Researcher: A small alanine on a target loop, surrounded by aromatic rings from the binder, marks this site. The target is a VapC family toxin of a type II toxin-antitoxin system from Nostocales, and the binder is a nanobody.

The target sequence is: MKRTYIDSCVLIAAARLDNRDQICQEALKILASAERYFISSYYVKFEVLPHAIRNKNNLEAEFYETFFDSVHEWVEPNQQLLECAYNEIIKNNNGLSGIDAIHVAAALIGKADELITAEKKEKPICQVKSIKVITLRK

The starting nanobody is: QVQLQESGGGLVQPGGSLRLSCAASGSFSRPVPSGWYRQAPGKQREPVAISLFPFFVNYAEPVKGRFTISRDNAQNKVYLQMNSLKPEDTAVYYCWLRVSSFGLSSWGQGTQVTVSS

Predicted complex (target, then binder):
Amino acid sequence: MKRTYIDSCVLIAAARLDNRDQICQEALKILASAERYFISSYYVKFEVLPHAIRNKNNLEAEFYETFFDSVHEWVEPNQQLLECAYNEIIKNNNGLSGIDAIHVAAALIGKADELITAEKKEKPICQVKSIKVITLRK
Amino acid sequence: QVQLQESGGGLVQPGGSLRLSCAASGSFSRPVPSGWYRQAPGKQREPVAISLFPFFVNYAEPVKGRFTISRDNAQNKVYLQMNSLKPEDTAVYYCWLRVSSFGLSSWGQGTQVTVSS
Repeated sequence: MKRTYIDSCVLIAAARLDNRDQICQEALKILASAERYFISSYYVKFEVLPHAIRNKNNLEAEFYETFFDSVHEWVEPNQQLLECAYNEIIKNNNGLSGIDAIHVAAALIGKADELITAEKKEKPICQVKSIKVITLRK
Repeated sequence: QVQLQESGGGLVQPGGSLRLSCAASGSFSRPVPSGWYRQAPGKQREPVAISLFPFFVNYAEPVKGRFTISRDNAQNKVYLQMNSLKPEDTAVYYCWLRVSSFGLSSWGQGTQVTVSS
């Protein structure tokens, strides 16, 4: 099984549930893949879930909870994670943000085979070389 | 360990119907992602119907409008209603469920569907 870390923007894209949106459809197919082992971190949960709850978007919140309930492995929020993220920021002098660096670090610590994002290819996260990054956006 | 048992396969004439059933051992606090794959002789296993119940179902193009996936939460069963069957639907059909524990296999043993005169 392929070990897959999902960036929060992929979950947000999937949650639109729009069959005319190509990125949404690709995200949904990835989340529904039987051949993937999903790794996540609480930072993904913090990015997507509170907004859906505060706006009383119950369908969106339940969508995220369904994905989180099916995550195979959670990376712990600890000092090792933050130190790994700091090193990724230093390595990538292209403006890699702190939250994106945490996602990269969590994928590395979780030994992910791939990190999937919905960011444009020129964005700093897509230029990280420490792990295979796949973007759904052309 | 979650075990899956498919049933409902068999021999059917073109234009006929079959209903596949997948029973899962265990109990889940909410519906989990699930689906059906198939493998014809000499081909790779391919998705047929993939569901993030109740949010999303994706059908393979050859089966759209003919096959319907559904779920019975009370009985922990997933179904595939296959209508207007064609010889090219002949394959071994596998159900799967996503489980959160240790990446354990969530595939059934498969059930043969044969569509021929």

How do they meet?

Modeller: Every structure and outcome here is computed, and none has been tested experimentally. Numbering is sequential along each chain, not an antibody scheme. That alanine is target Ala34, which lies against binder Tyr37, Trp96 and Trp107. The binder's CDR2 loop covers a largely hydrophobic patch including target Leu28, Leu31, Ala32 and Phe63. In CDR1, Arg30 forms a salt bridge with target Asp69.

Researcher: Binder Leu104, in CDR3, has no steady target contact. What does Leu104Glu do?

Modeller: It comes out behind the starting design in the prediction and is dropped. The candidate has no reliable pose, and the contacts do not explain why.

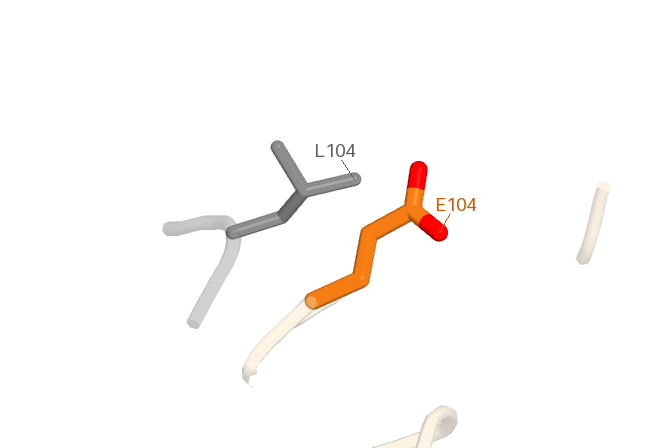
Binder Leu104Glu, with the old side chain gray and the new one orange; target residues, blue in close-ups, are too distant to appear here. The close-ups each come from a single predicted structure, whose polar contacts are dashed; the text follows the consensus of the predictions, so the two can differ.

Researcher: And Phe56Asp, in CDR2, where the ring rests on target Leu28?

Modeller: The mutation is predicted to weaken binding, so Phe56 stays. No convincing arrangement emerges. A carboxylate probably pays a price for shedding water beside a leucine that offers no polar partner.

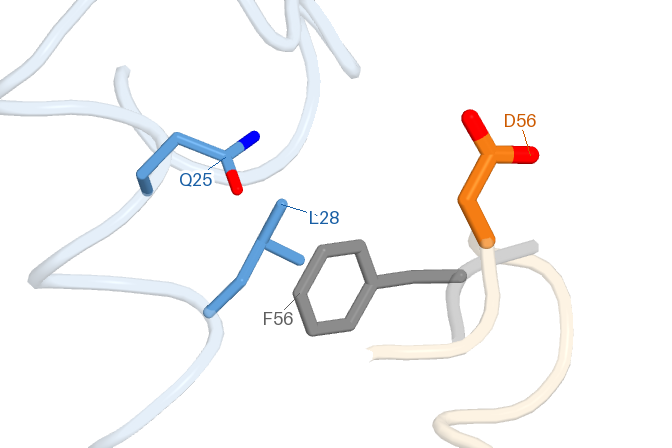
Binder Phe56Asp laid onto the earlier pose, beside target Gln25 and Leu28.

Researcher: Arg98 in CDR3 hydrogen bonds to the target's Leu31 backbone and touches its Phe38, Ser70 and His72. How does Arg98Leu fare?

Modeller: It falls behind in the prediction and is discarded. The binder's placement becomes uncertain. Leucine lacks arginine's reach and side-chain hydrogen bond donors, which this position likely needs.

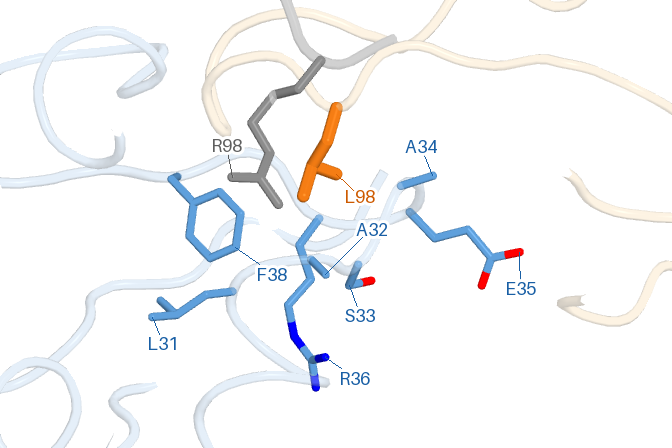
Binder Arg98Leu laid onto the earlier pose, near target Leu31, Ser33, Arg36 and Phe38.

Researcher: What about Phe102Thr? That CDR3 ring only grazes target Tyr37.

Modeller: This candidate comes out ahead in the prediction and becomes the current lead. Thr102 brushes target His72, and binder Ser105 gains a hydrogen bond to the target's Ala34 backbone. Removing a bulky, little-used ring may let the loop settle.

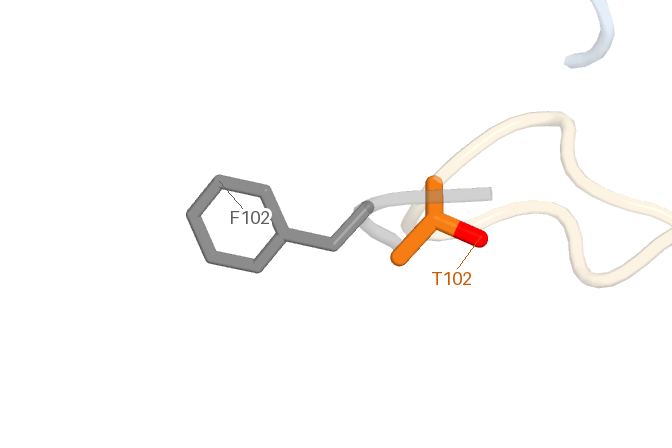
Binder Phe102Thr, with the old binder laid onto the new pose and no target residue close enough to draw.

Researcher: Val32 in CDR1 makes no lasting contact with the target. What happens with Val32Thr?

Modeller: It is predicted to strengthen binding and is kept. Thr32 makes no lasting contact either, while a backbone hydrogen bond to target His72 passes from binder Gly103 to Thr102. That exchange does not clearly explain the gain.

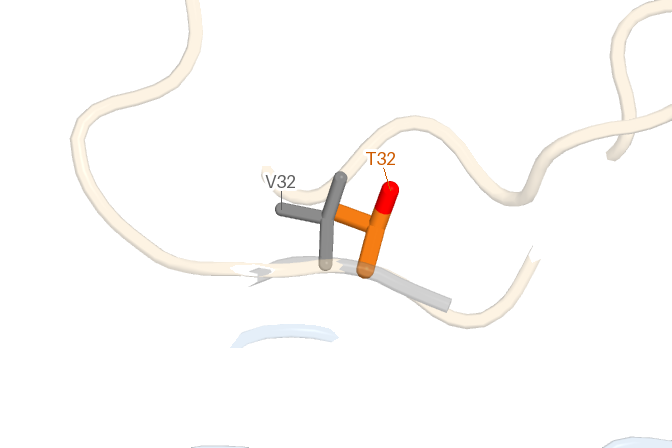
Binder Val32Thr, with no target residue near enough to show.

Researcher: Ser105Asp changes the binder serine that bonds to the backbone of target Ala34. With what result?

Modeller: The prediction puts it behind the current lead, so serine remains. Asp105 bonds to target His72 instead, and binder Thr102 and Leu104 lose their contacts with that histidine. The new bond seems to compete with a better arrangement.

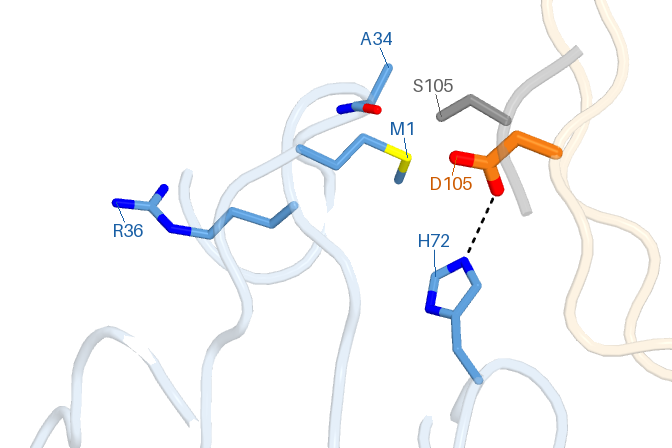
Binder Ser105Asp with target Met1, Ala34, Arg36 and His72.

Researcher: Consider Phe55Trp, Asn58Met and Gly103Arg together. Binder Phe55 touches target Leu17, Leu59, Glu62, Phe63 and Thr66, binder Asn58 meets target Lys29, and binder Gly103 skims target Tyr37 and Ser70 through His72.

Modeller: That candidate comes out far behind in the prediction and is set aside. It has no dependable pose. Crowding by tryptophan or arginine is plausible, but no single mutation can be blamed.

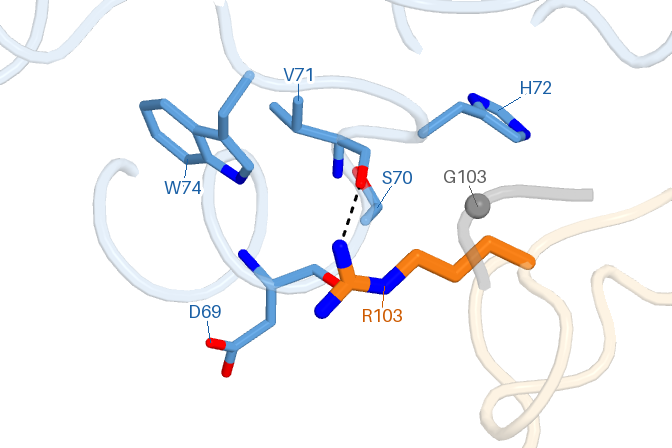
Binder Gly103Arg with target Asp69, Ser70, Val71, His72 and Trp74.

Researcher: Binder Arg98 now bonds to the target backbone at Leu31 and Ser33, and lies against target Phe38 and Ser70. What does Arg98Asn give?

Modeller: It is predicted to weaken binding greatly, and arginine stays. Asn98 bonds to target His72, while binder Thr102 and Leu104 lose their hold there. New contacts from binder Pro33 and Ser100 around target Asp69 and Ser70 do not compensate. Together with the leucine result, this suggests that the position needs both length and hydrogen bond donors.

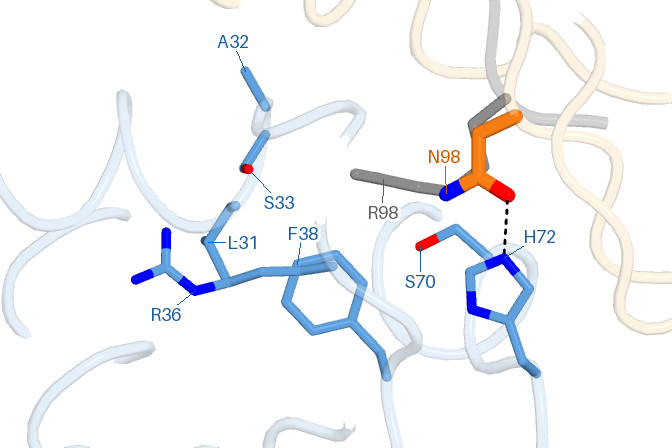
Binder Arg98Asn with target Leu31, Ser33, Phe38, Ser70 and His72.

Researcher: How about Asn58Leu with Ser101Gly? The binder's asparagine rests on target Lys29, and its serine has no steady partner.

Modeller: The pair comes out ahead in the prediction, and both are carried forward. Leu58 touches target Leu28 as well as Lys29, and Gly101 forms a backbone-to-backbone hydrogen bond with target Asp69. Binder Tyr37, Leu52 and Phe53 gain contacts while Phe55 loses some. Added hydrophobic surface and a more flexible turn could each contribute.

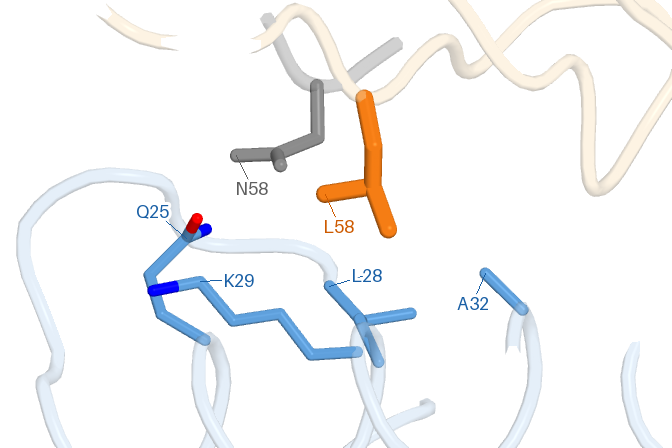
Binder Asn58Leu with target Gln25, Leu28, Lys29 and Ala32.

Researcher: Take Pro33Thr, Ser100Ala and Ser105Leu. Binder Pro33 and Ser100 lightly touch target Thr66 and Asp69, respectively, and binder Ser105 still bonds to target Ala34.

Modeller: Together they are predicted to strengthen binding, and they join the current lead. The pose shifts, and Leu105 nestles against target Met1, Ala34 and Tyr37, while binder Thr33 and Ala100 make only glancing contact. Binder Phe55 regains target Leu17 and Leu59, though some other contacts go. The leucine's packing is a plausible cause, but its effect is not isolated.

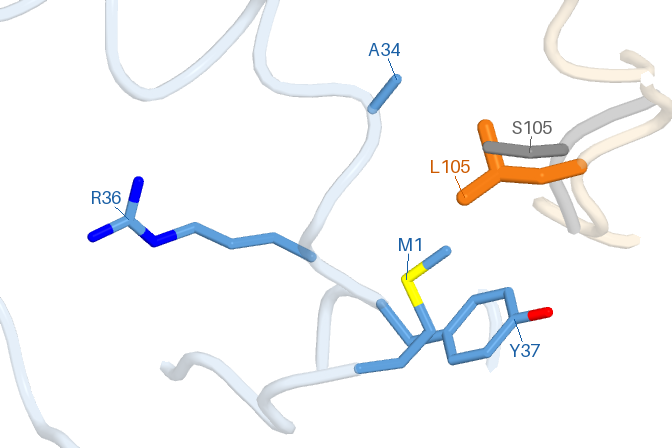
Binder Ser105Leu with target Met1, Ala34, Arg36 and Tyr37.

Researcher: And Leu105Val, shortening the side chain that now meets target Met1, Ala34 and Tyr37?

Modeller: It comes out about level in the prediction, so leucine is retained. Valine reaches only target Ala34, suggesting that the extra contacts add little.

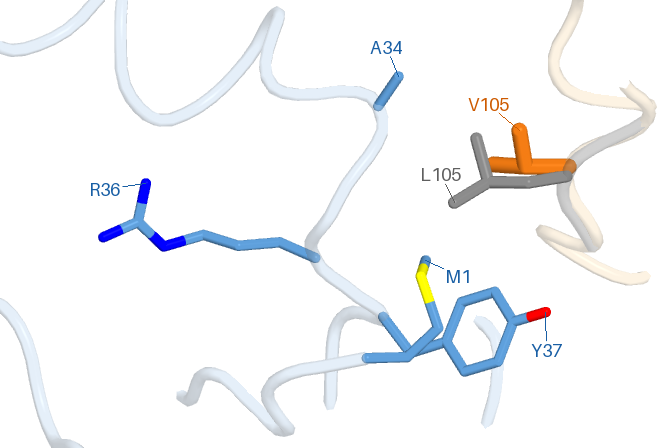
Binder Leu105Val with target Met1, Ala34, Arg36 and Tyr37.

Researcher: Binder Phe56 now sits against target Leu17, Leu28 and Ala32. What follows from Phe56Val?

Modeller: The prediction places it ahead, making it the current lead. Valine just grazes target Leu17 and Leu28, but binder Leu52 gains packing against target Leu31 and Ala32. A smaller side chain may let its neighbour move in while, unlike aspartate, keeping the patch nonpolar.

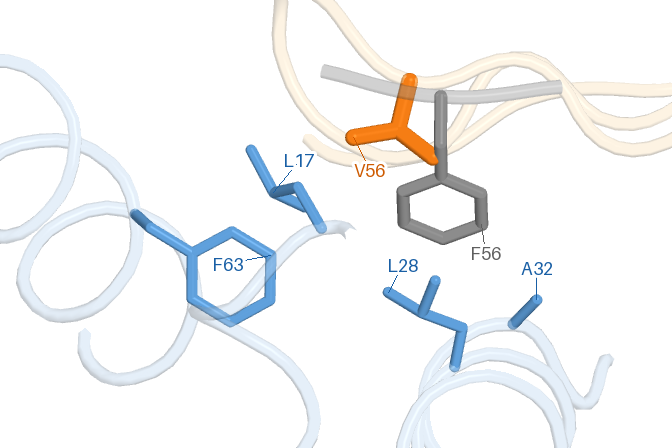
Binder Phe56Val with target Leu17, Leu28, Ala32 and Phe63.

Researcher: What of Gly103Leu with Leu105Phe? The binder's glycine skims target Tyr37 and Asp69 through His72, and its leucine touches target Met1, Ala34 and Tyr37.

Modeller: Binding is predicted to weaken sharply, and neither is kept. No trustworthy pose results. Either enlargement could crowd CDR3 against the target.

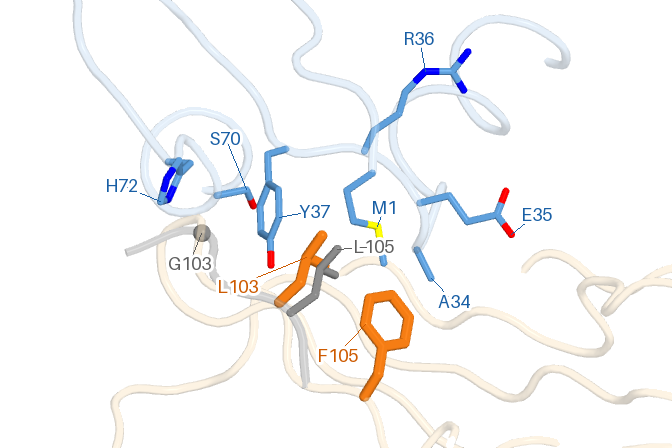
Binder Leu105Phe and Gly103Leu laid onto the earlier pose, near target Met1, Ala34, Tyr37, Ser70 and His72.

Researcher: And Gly103Ser alone, at that same lightly touching glycine?

Modeller: It lands far behind in the prediction, so glycine stays. Serine presses on target Tyr37 and His72, but binder Thr32 loses a hydrogen bond to target Ser70, and binder Arg98 and Leu104 lose packing against target Ser70 and His72, respectively. The loop probably needs glycine's small size or backbone freedom, which also fits the candidates carrying arginine or leucine here.

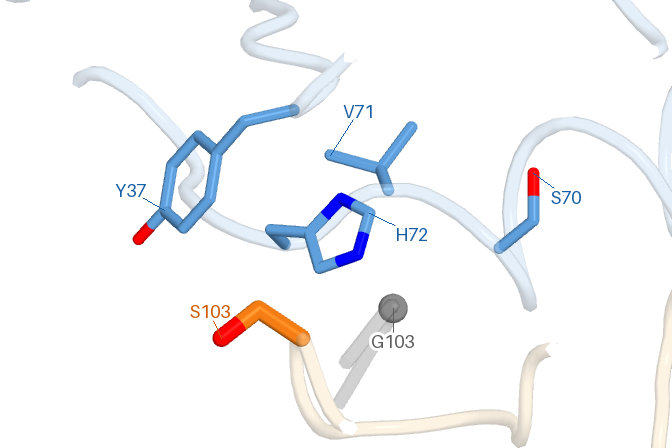
Binder Gly103Ser with target Tyr37, Ser70, Val71 and His72.

Researcher: How do Pro54Gly, Phe55Leu and Leu104Glu fare together? Binder Pro54 touches target Thr66, Phe55 touches target Leu17, Leu59, Glu62 and Phe63, and binder Leu104 now lies on target Tyr37 and His72.

Modeller: They come out ahead in the prediction and are all adopted. Gly54 has no steady contact, Leu55 keeps the ring's partners except target Leu17, and binder Glu104 only brushes the old leucine's partners. Binder Phe53 gains target Leu31, and binder Val56 gains target Leu17, so CDR2 may fit better. Leu104Glu alone sets the starting design back, so here it may merely be tolerated.

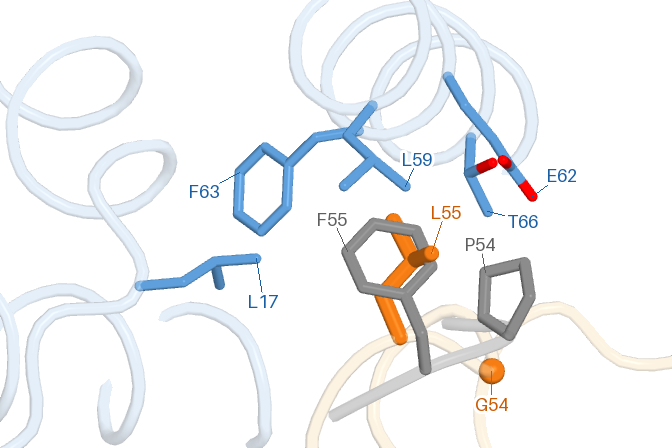
Binder Phe55Leu and Pro54Gly with target Leu17, Leu59, Glu62, Phe63 and Thr66.

Researcher: Consider Thr32Leu, Leu55His and Val56Tyr. Binder Thr32 now touches target Thr66, Asp69 and Ser70, hydrogen bonding to that serine. Binder Leu55 covers target Leu59, Glu62 and Phe63, and binder Val56 meets target Leu17.

Modeller: The combination is predicted to weaken binding, and the current lead stands. Leu32 loses the hydrogen bond, His55 only grazes target Glu62, and binder Phe53 leaves target Leu31. Binder Tyr56 touches target Leu17 and Leu28 and bonds to target Gln25, and binder Gly101 gains a bond to target Asp69. The losses apparently outweigh these gains, though each mutation's share is unknown.

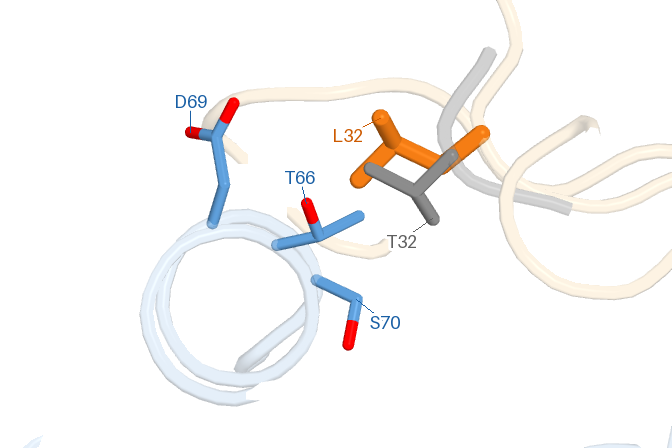
Binder Thr32Leu with target Thr66, Asp69 and Ser70.

Researcher: Which design is best overall?

Modeller: The one carrying Val32Thr, Pro33Thr, Pro54Gly, Phe55Leu, Phe56Val, Asn58Leu, Ser100Ala, Ser101Gly, Phe102Thr, Leu104Glu and Ser105Leu. It comes out far ahead of the start in the prediction, with a confidently modelled interface.

Its sequence is: QVQLQESGGGLVQPGGSLRLSCAASGSFSRPTTSGWYRQAPGKQREPVAISLFGLVVLYAEPVKGRFTISRDNAQNKVYLQMNSLKPEDTAVYYCWLRVAGTGELSWGQGTQVTVSS

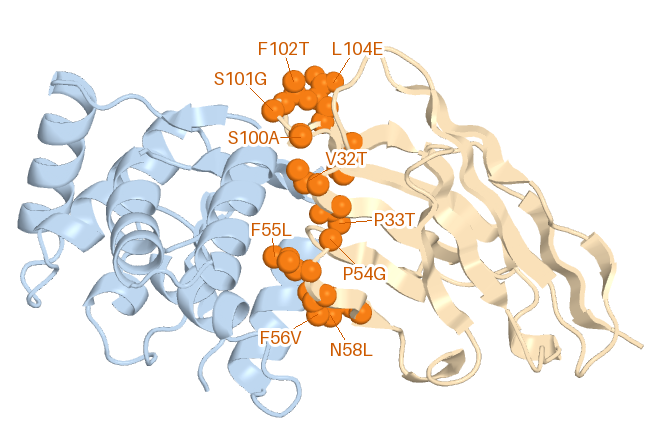
The whole final complex, with the target pale blue, the binder pale orange and side chains that differ from the start as orange spheres.

Researcher: What does this target want from a binder?

Modeller: The predictions favor a nonpolar CDR2, with Ile50, Leu52, Phe53, Leu55, Val56 and Leu58 covering the target's helices and its Leu17. Around target Ala34, they favor binder Tyr37, Trp96 and Trp107 joined by leucine or valine at 105.

The favored polar contacts run from binder Arg98 to the target backbone, finally at Ser33 and Arg36, from binder Arg30 to target Asp69, and from binder Thr32 to target Ser70. The backbones of binder Gly101 and Thr102 bond to target Asp69 and His72, respectively.

On the binder, the predictions favor keeping Arg98 and Gly103 above all, and avoiding aspartate at 56 or 105. An added contact seems to be worth little if it displaces those around it.